The target is a MerR family transcriptional regulator from Nonomuraea muscovyensis.

Target sequence: MEQVADQLGTATEIARALHGLCANLTPAMIRGYAHRGHMVNRGHDKTGRPLYRVGDVLDLLIEKIAG

Starting nanobody, numbered sequentially along the chain: QVQLVESGGGLVQAGDSLRLSCAASGRTSGIKASGWFRQALGKEREFVAVINLILGFPYYTDSVKGRFTISRDNAKNTVYLQMNSLKPEDTAVYYCARSRGPLMRAAPNEKNYDYWGQGTQVTVSS

The two are predicted to dock like this:
Amino acid sequence: MEQVADQLGTATEIARALHGLCANLTPAMIRGYAHRGHMVNRGHDKTGRPLYRVGDVLDLLIEKIAG
Amino acid sequence: QVQLVESGGGLVQAGDSLRLSCAASGRTSGIKASGWFRQALGKEREFVAVINLILGFPYYTDSVKGRFTISRDNAKNTVYLQMNSLKPEDTAVYYCARSRGPLMRAAPNEKNYDYWGQGTQVTVSS
Repeated sequence: MEQVADQLGTATEIARALHGLCANLTPAMIRGYAHRGHMVNRGHDKTGRPLYRVGDVLDLLIEKIAG
Repeated sequence: QVQLVESGGGLVQAGDSLRLSCAASGRTSGIKASGWFRQALGKEREFVAVINLILGFPYYTDSVKGRFTISRDNAKNTVYLQMNSLKPEDTAVYYCARSRGPLMRAAPNEKNYDYWGQGTQVTVSS
């Protein structure tokens, strides 16, 4: 069984999945982190959308919260 | 300036449970993750588990998933490793480690941990 941090998702899927932890996390913020080089895409889904690792998003969110 | 003290190690039989504790003291501001490593006799030290102290997300090495649970009590500055269904291959010295990084992307790498305890022995007899 795959652990949460190892799961991949689109920016929208990850924002939805993490909504209960941080309601202010948007797909645009996730895509922005990738555009600015703070994290890399981990592939693409069947429709060509970039996939991101949940753990990479969590690390960036934690740094934002913790300062 | 951070001191980590492990406790809860001991001698148990295969199938038993054991709970390790890691209490932190000193200047703990800025510490974002706490984890456990172990070193069996004649082997390199290996990653076991880590928990993010801000959001509470855990991450485990494959060999302990489903058997070990890492948890935190931020009020006590303490992290726990509940070890169930213990096997002789779990025999090792268990080390607590803490990091200023969140570690969800780099958890297995020991060089990313800033503070280490002195270790507690866990011995599982068959």

Every structure and binding change described here is a computed prediction, and none has been measured.

## Variant 1: N52D

Q: The starting nanobody has no reliable pose, so its CDR2 residue N52 has no known contacts. What does N52D do?

A: It ranks far better and becomes the parent. The binder now takes a defined pose, with D52 against target I62. That contact hardly explains the benefit of a negative charge; aspartate may instead help shape the loop.

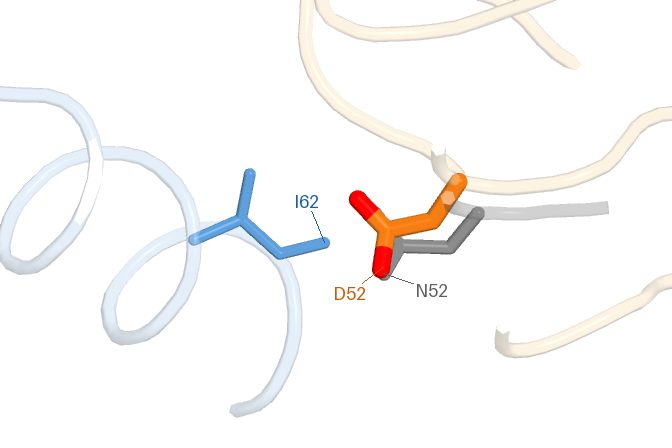
N52D near target I62, with the old side chain in gray, the new one in orange and the target in blue. Throughout, dashed lines are the polar contacts of just the one model drawn; the text follows the consensus of the predictions, so the two can differ.

## Variant 2: I54V

Q: Binder I54, in CDR2, rests on target I62, I65 and A66. How does I54V compare?

A: The ranking is about the same, and the parent stays. The shorter valine keeps target I62 and I65 but loses A66, while binder K32 loses its salt bridge to target E63. Neither contact seems essential here.

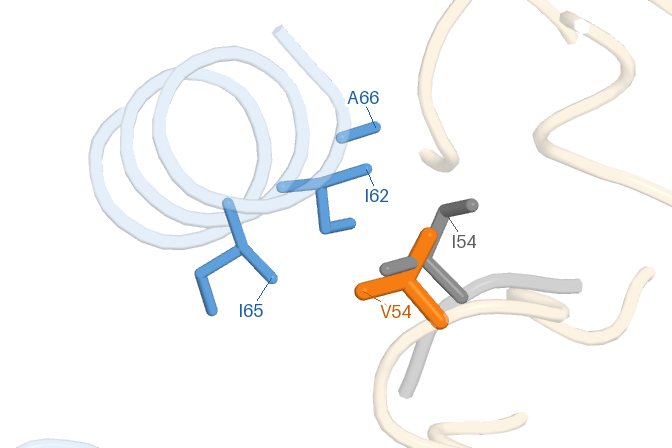
I54V beside target I62, I65 and A66.

## Variant 3: A33G+L55F+M104F

Q: Binder A33, in CDR1, has no stable contact, and L55, in CDR2, touches target I62 and I65. In CDR3, M104 lies against target A5, G55 and D59, its backbone hydrogen bonding to D59. What comes of A33G+L55F+M104F?

A: This combination is expected to enhance affinity greatly, and it becomes the parent. Binder F55 extends to target L21, L58 and L61, while F104 adds packing on target L58 and a backbone hydrogen bond to R53. G33 still has no stable contact.

Binder P102 loses target I62 and E63, and binder K65 loses a hydrogen bond to the backbone of target M1. The rings plausibly compensate by covering more hydrophobic surface, though no single substitution can take the credit.

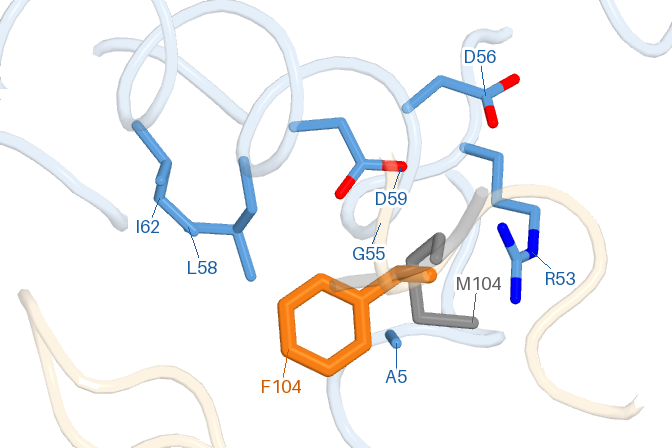
M104F with target A5, R53, G55, L58 and D59.

## Variant 4: R105K

Q: Binder R105, in CDR3, hydrogen bonds to target D59 through its backbone. What happens with R105K?

A: Predicted affinity is essentially unchanged, so the parent is kept. Lysine trades that bond for a salt bridge to target D56, and binder F104 picks up target I62. Exposed salt bridges often add little, because water already satisfies both charges.

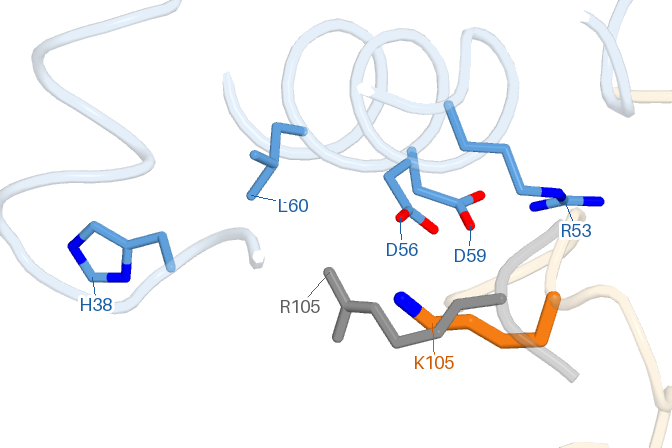
R105K near target R53, D56 and D59.

## Variant 5: R105M

Q: And R105M, which removes the charge from this same neighbor of target D59?

A: The predicted effect is neutral, and arginine stays. Methionine preserves the backbone bond and lies against target D56, D59 and L60. Apparently the positive charge is dispensable and the extra packing is worth little.

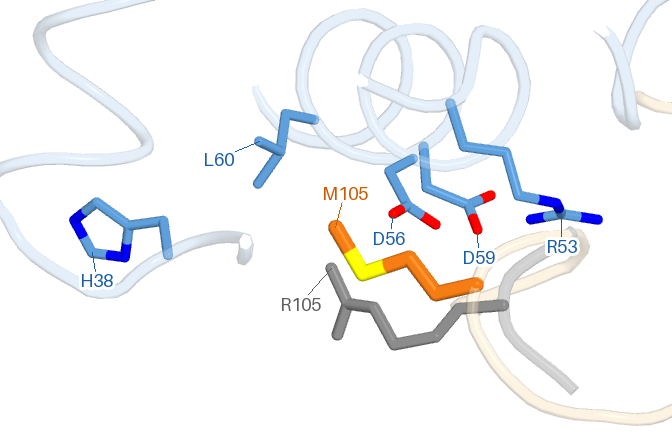
R105M near target D56, D59 and L60.

## Variant 6: F55I

Q: Binder F55 spans target L21, L58, L61, I62 and I65. How does F55I fare?

A: It ranks worse and is dropped. Isoleucine no longer reaches target L58 or L61, suggesting that this hydrophobic patch favors the breadth of a ring. Elsewhere, binder F104 swaps target A5 for I62, and binder K65 regains its bond to target M1.

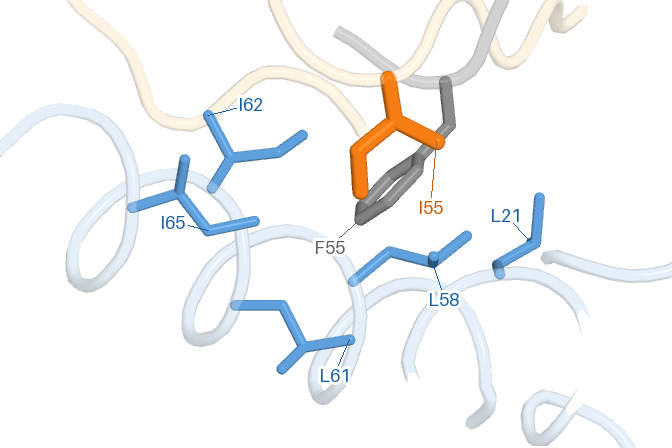
F55I against target L21, L58, L61, I62 and I65.

## Variant 7: D52N+R105S+P108R

Q: Binder D52 touches target I62, the R105 backbone bonds to target D59, and P108, in CDR3, has no stable contact. What does D52N+R105S+P108R do?

A: The predicted effect is strongly negative, and the parent stands. The contacts explain little: N52 still touches target I62, S105 adds a hydrogen bond to target D59, and R108 finds no lasting partner, although binder I54 loses target I65. Undoing the first substitution is a reasonable suspect, but losing proline could also loosen CDR3.

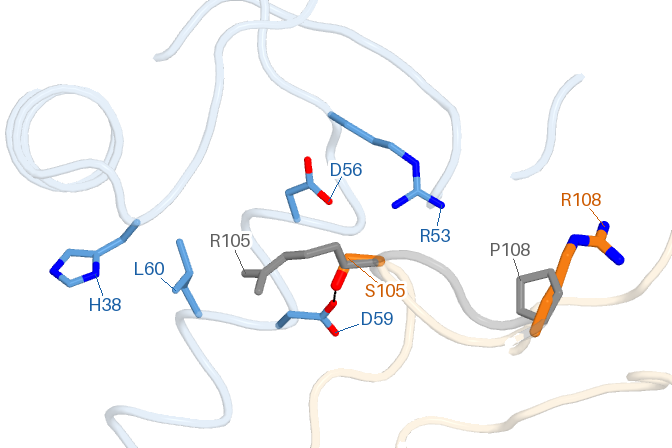
R105S and P108R, with target R53, D56 and D59.

## Variant 8: F104W

Q: Binder F104 sits against target A5, G55, L58 and D59, with backbone hydrogen bonds to R53 and D59. What about F104W?

A: Tryptophan is expected to reduce affinity sharply and is not kept. It makes the same contacts, and the only loss is the packing of binder framework residue Y60 on target Q3. The larger ring may crowd the site, though the contacts alone do not show this.

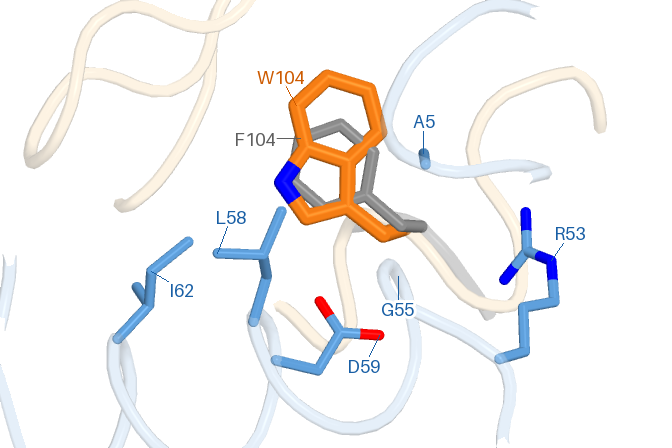
F104W among target A5, R53, G55, L58 and D59.

## Variant 9: G33A+D52N+F55I

Q: Binder G33 has no stable contact, D52 meets target I62, and F55 covers the patch around target L61. Where does G33A+D52N+F55I land?

A: It ranks far worse, with no reliable pose, and is discarded. F55I was already unfavorable alone, and D52N reverses an earlier gain, so both may contribute. The role of G33A is unresolved.

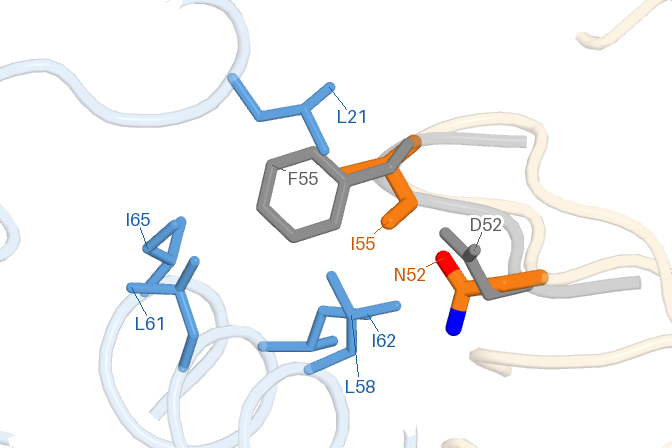
F55I and D52N, with target L21, L58, L61, I62 and I65.

## Variant 10: F57W+P102I+L103F

Q: Binder F57, in CDR2, contacts target V4, L21 and L58. In CDR3, P102 rests on target D59 and the L103 backbone bonds to it. What follows from F57W+P102I+L103F?

A: The predicted effect is heavily negative, so the parent remains. No dependable pose emerges. All three side chains grow, and crowding or a reshaped CDR3 could be responsible.

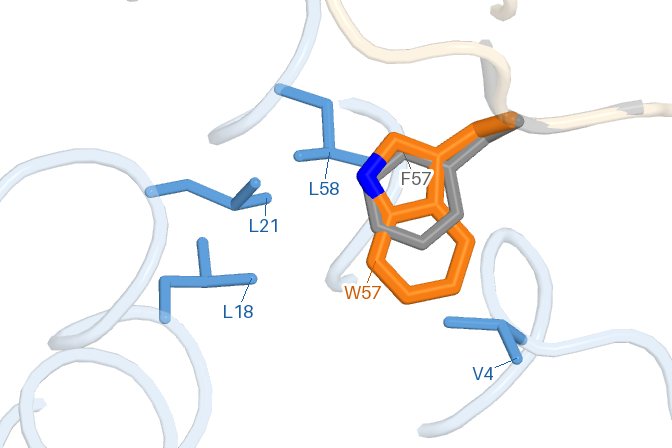
F57W near target V4, L18, L21 and L58.

## Variant 11: I54M+F57Y+L103R

Q: Binder I54 touches target I62, I65 and A66, F57 touches target V4, L21 and L58, and the L103 backbone bonds to target D59. How does I54M+F57Y+L103R rank?

A: Far worse, and it is set aside. Binder Y57 keeps the old contacts, but M54 holds only target A66, R103 merely grazes target D59, and binder K32 loses its packing and salt bridge with target E63. The combined loss of grip along this target helix is a likely cause.

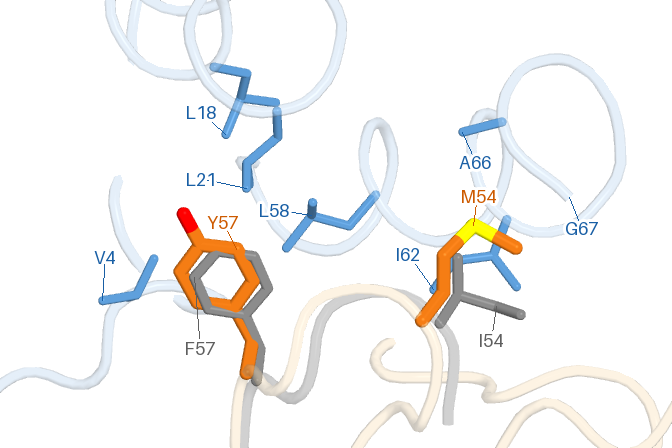
F57Y and I54M, with target V4, L21, L58, I62 and A66.

## Variant 12: R105H

Q: What does R105H do at the binder position whose backbone bonds to target D59?

A: The ranking hardly moves, and the parent is unchanged. Histidine only brushes target R53 and D59, and binder F55 loses target L58. With lysine and methionine also neutral, this side chain seems to contribute little.

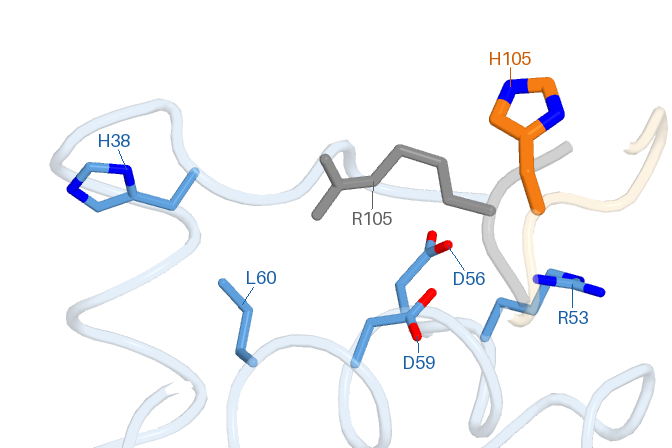
R105H near target R53, D56 and D59.

## Variant 13: D52N+F55L+F104M

Q: Binder D52 and F55 both touch target I62, while F55 and F104 share target L58. What happens when D52N+F55L+F104M restores their starting residues?

A: A large drop in affinity is predicted, and the variant is dropped. Like the starting design, it has no reliable pose. Only G33 now differs from the start, so that glycine appears insufficient by itself.

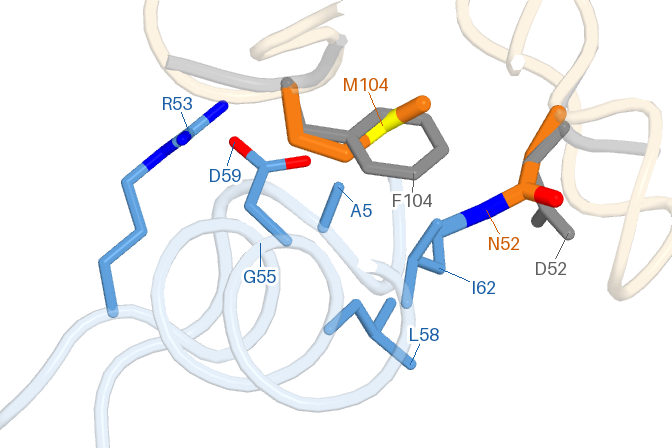
F104M and D52N, with target A5, G55, L58, D59 and I62.

## Variant 14: F57M+Y59L+F104Y

Q: Binder F57 contacts target V4, L21 and L58, and F104 sits by target G55. Binder Y59, in CDR2, lies on target Q3, A5 and D6 and hydrogen bonds to D6. What is the effect of F57M+Y59L+F104Y?

A: It ranks about level with the parent, which stays. Binder Y104 reproduces the contacts of phenylalanine, M57 gives up target L21, and L59 retains only target Q3. The bond to target D6 seems dispensable in this combination, though gains and losses could be cancelling.

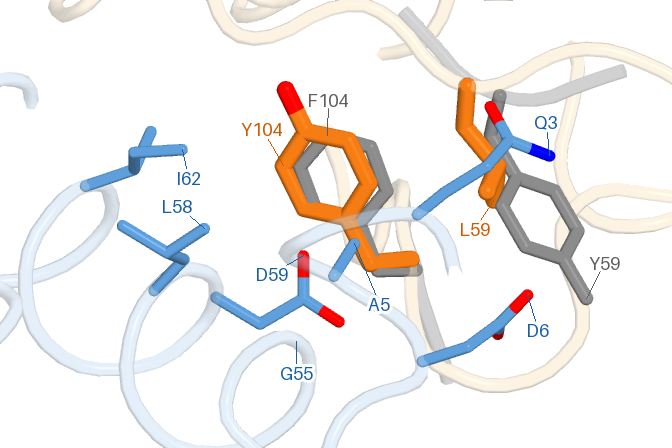
F104Y and Y59L, with target Q3, A5, D6, G55, L58 and D59.

## Variant 15: F55Y+Y59T+P102K

Q: Binder F55 covers the patch around target L61, Y59 meets target Q3, A5 and D6, and P102 touches target D59. How does F55Y+Y59T+P102K do?

A: The predicted effect is strongly negative, the pose becomes uncertain, and nothing carries forward. A hydroxyl in the hydrophobic patch, less bulk at binder position 59 and the loss of proline are all possible causes.

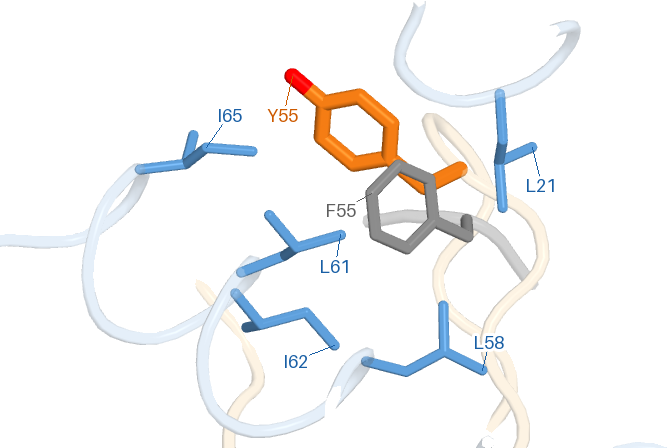
F55Y with target L21, L58, L61, I62 and I65.

## Variant 16: F104L

Q: The ring of binder F104 lies against target A5, G55, L58 and D59. What does F104L change?

A: Leucine is expected to reduce affinity, so phenylalanine stays. The backbone bonds to target R53 and D59 survive, but contact with target A5 goes. Since tryptophan also ranks worse, the site seems suited to a single aromatic ring, which can lie flat over a glycine such as target G55.

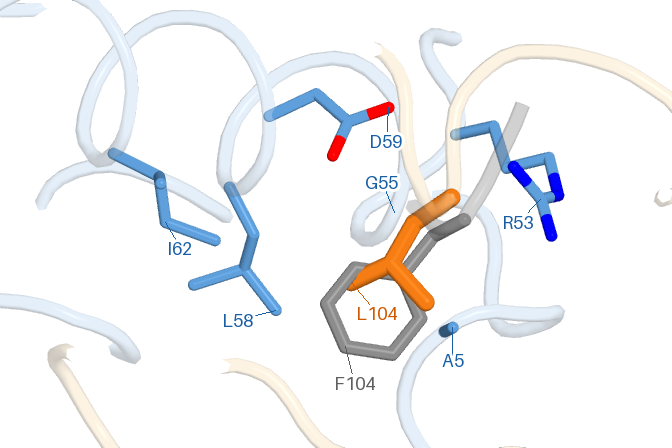
F104L among target A5, R53, G55, L58 and D59.

## Variant 17: F55M+Y59W+R105N

Q: Binder F55 spans target L21, L58, L61, I62 and I65, while Y59 bonds to target D6 and R105 to target D59. What results from F55M+Y59W+R105N?

A: This variant ranks worse and is not adopted. Binder W59 and N105 preserve their predecessors' contacts, and F104 gains target I62, but M55 reaches only target L61 and I62. Thinner coverage of that patch is the likeliest cause, in line with F55I.

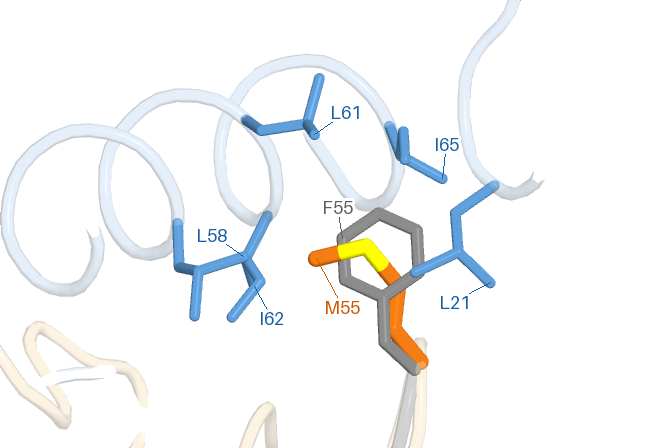
F55M against target L21, L58, L61, I62 and I65.

## Variant 18: F57V

Q: Binder F57 rests on target V4, L21 and L58. How does F57V compare?

A: It is expected to enhance affinity and becomes the parent. Valine keeps target V4 and L58 and releases L21, while binder F55 gains target C22. A smaller neighbor may let the F55 ring settle further into its patch.

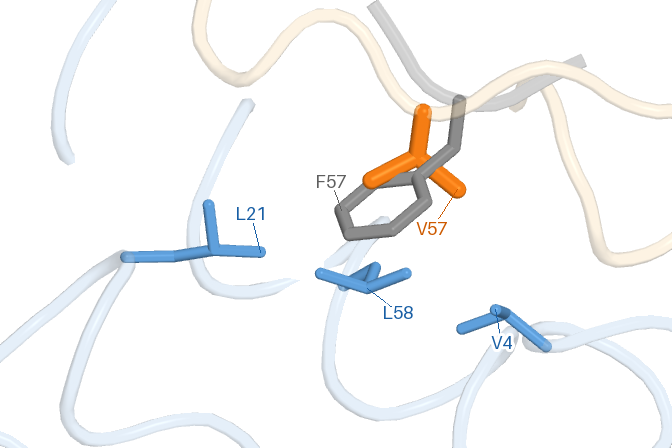
F57V beside target V4, L21 and L58.

## Variant 19: Y59N

Q: Binder Y59 lies along target Q3, A5 and D6, hydrogen bonding to D6. What does Y59N do?

A: It ranks far worse, with no reliable pose, so tyrosine is kept. Leucine was tolerated here in a combination without the hydrogen bond, which suggests that the small, polar asparagine lacks the necessary hydrophobic bulk.

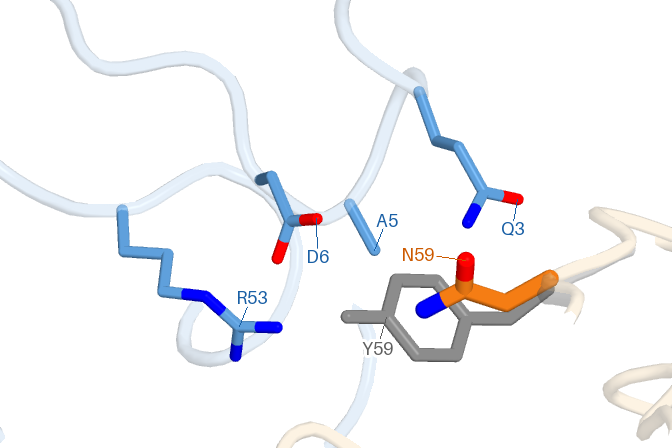
Y59N laid onto the parent's pose, with target Q3, A5, D6 and R53.

## What this target wants

The best design carries A33G+N52D+L55F+F57V+M104F. It ranks far better than the start and has a confidently predicted interface.

Final sequence: QVQLVESGGGLVQAGDSLRLSCAASGRTSGIKGSGWFRQALGKEREFVAVIDLIFGVPYYTDSVKGRFTISRDNAKNTVYLQMNSLKPEDTAVYYCARSRGPLFRAAPNEKNYDYWGQGTQVTVSS

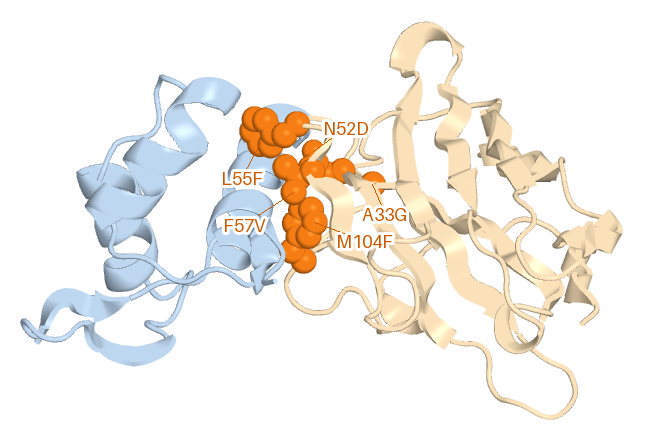
The final complex, with the target in pale blue, the binder in pale orange and side chains that differ from the start as orange spheres.

The predictions favor well-fitted hydrophobic packing around target L58 and I62. Binder position 55 does best with phenylalanine, covering target L21, C22, L58, L61, I62 and I65, alongside a compact valine at 57. Binder position 104 favors phenylalanine over target A5 and G55, with tyrosine tolerated in one combination. Aspartate is preferred at binder position 52, for reasons the contacts leave open.

At the edges, the predictions favor a sizeable, largely hydrophobic residue such as tyrosine at binder position 59, facing target Q3, A5 and D6. Isoleucine or valine suits binder position 54, and nearby K32 pairs with target E63. The backbone of binder residues 103 to 105 hydrogen bonds to target D59, while the side chain at 105 has considerable freedom.

The binder substitutions to avoid, according to the predictions, are asparagine at 52 or 59, isoleucine at 55, and leucine or tryptophan at 104. Replacing binder P102 or L103 also calls for caution, although those changes ranked poorly only in combinations and were never tried alone.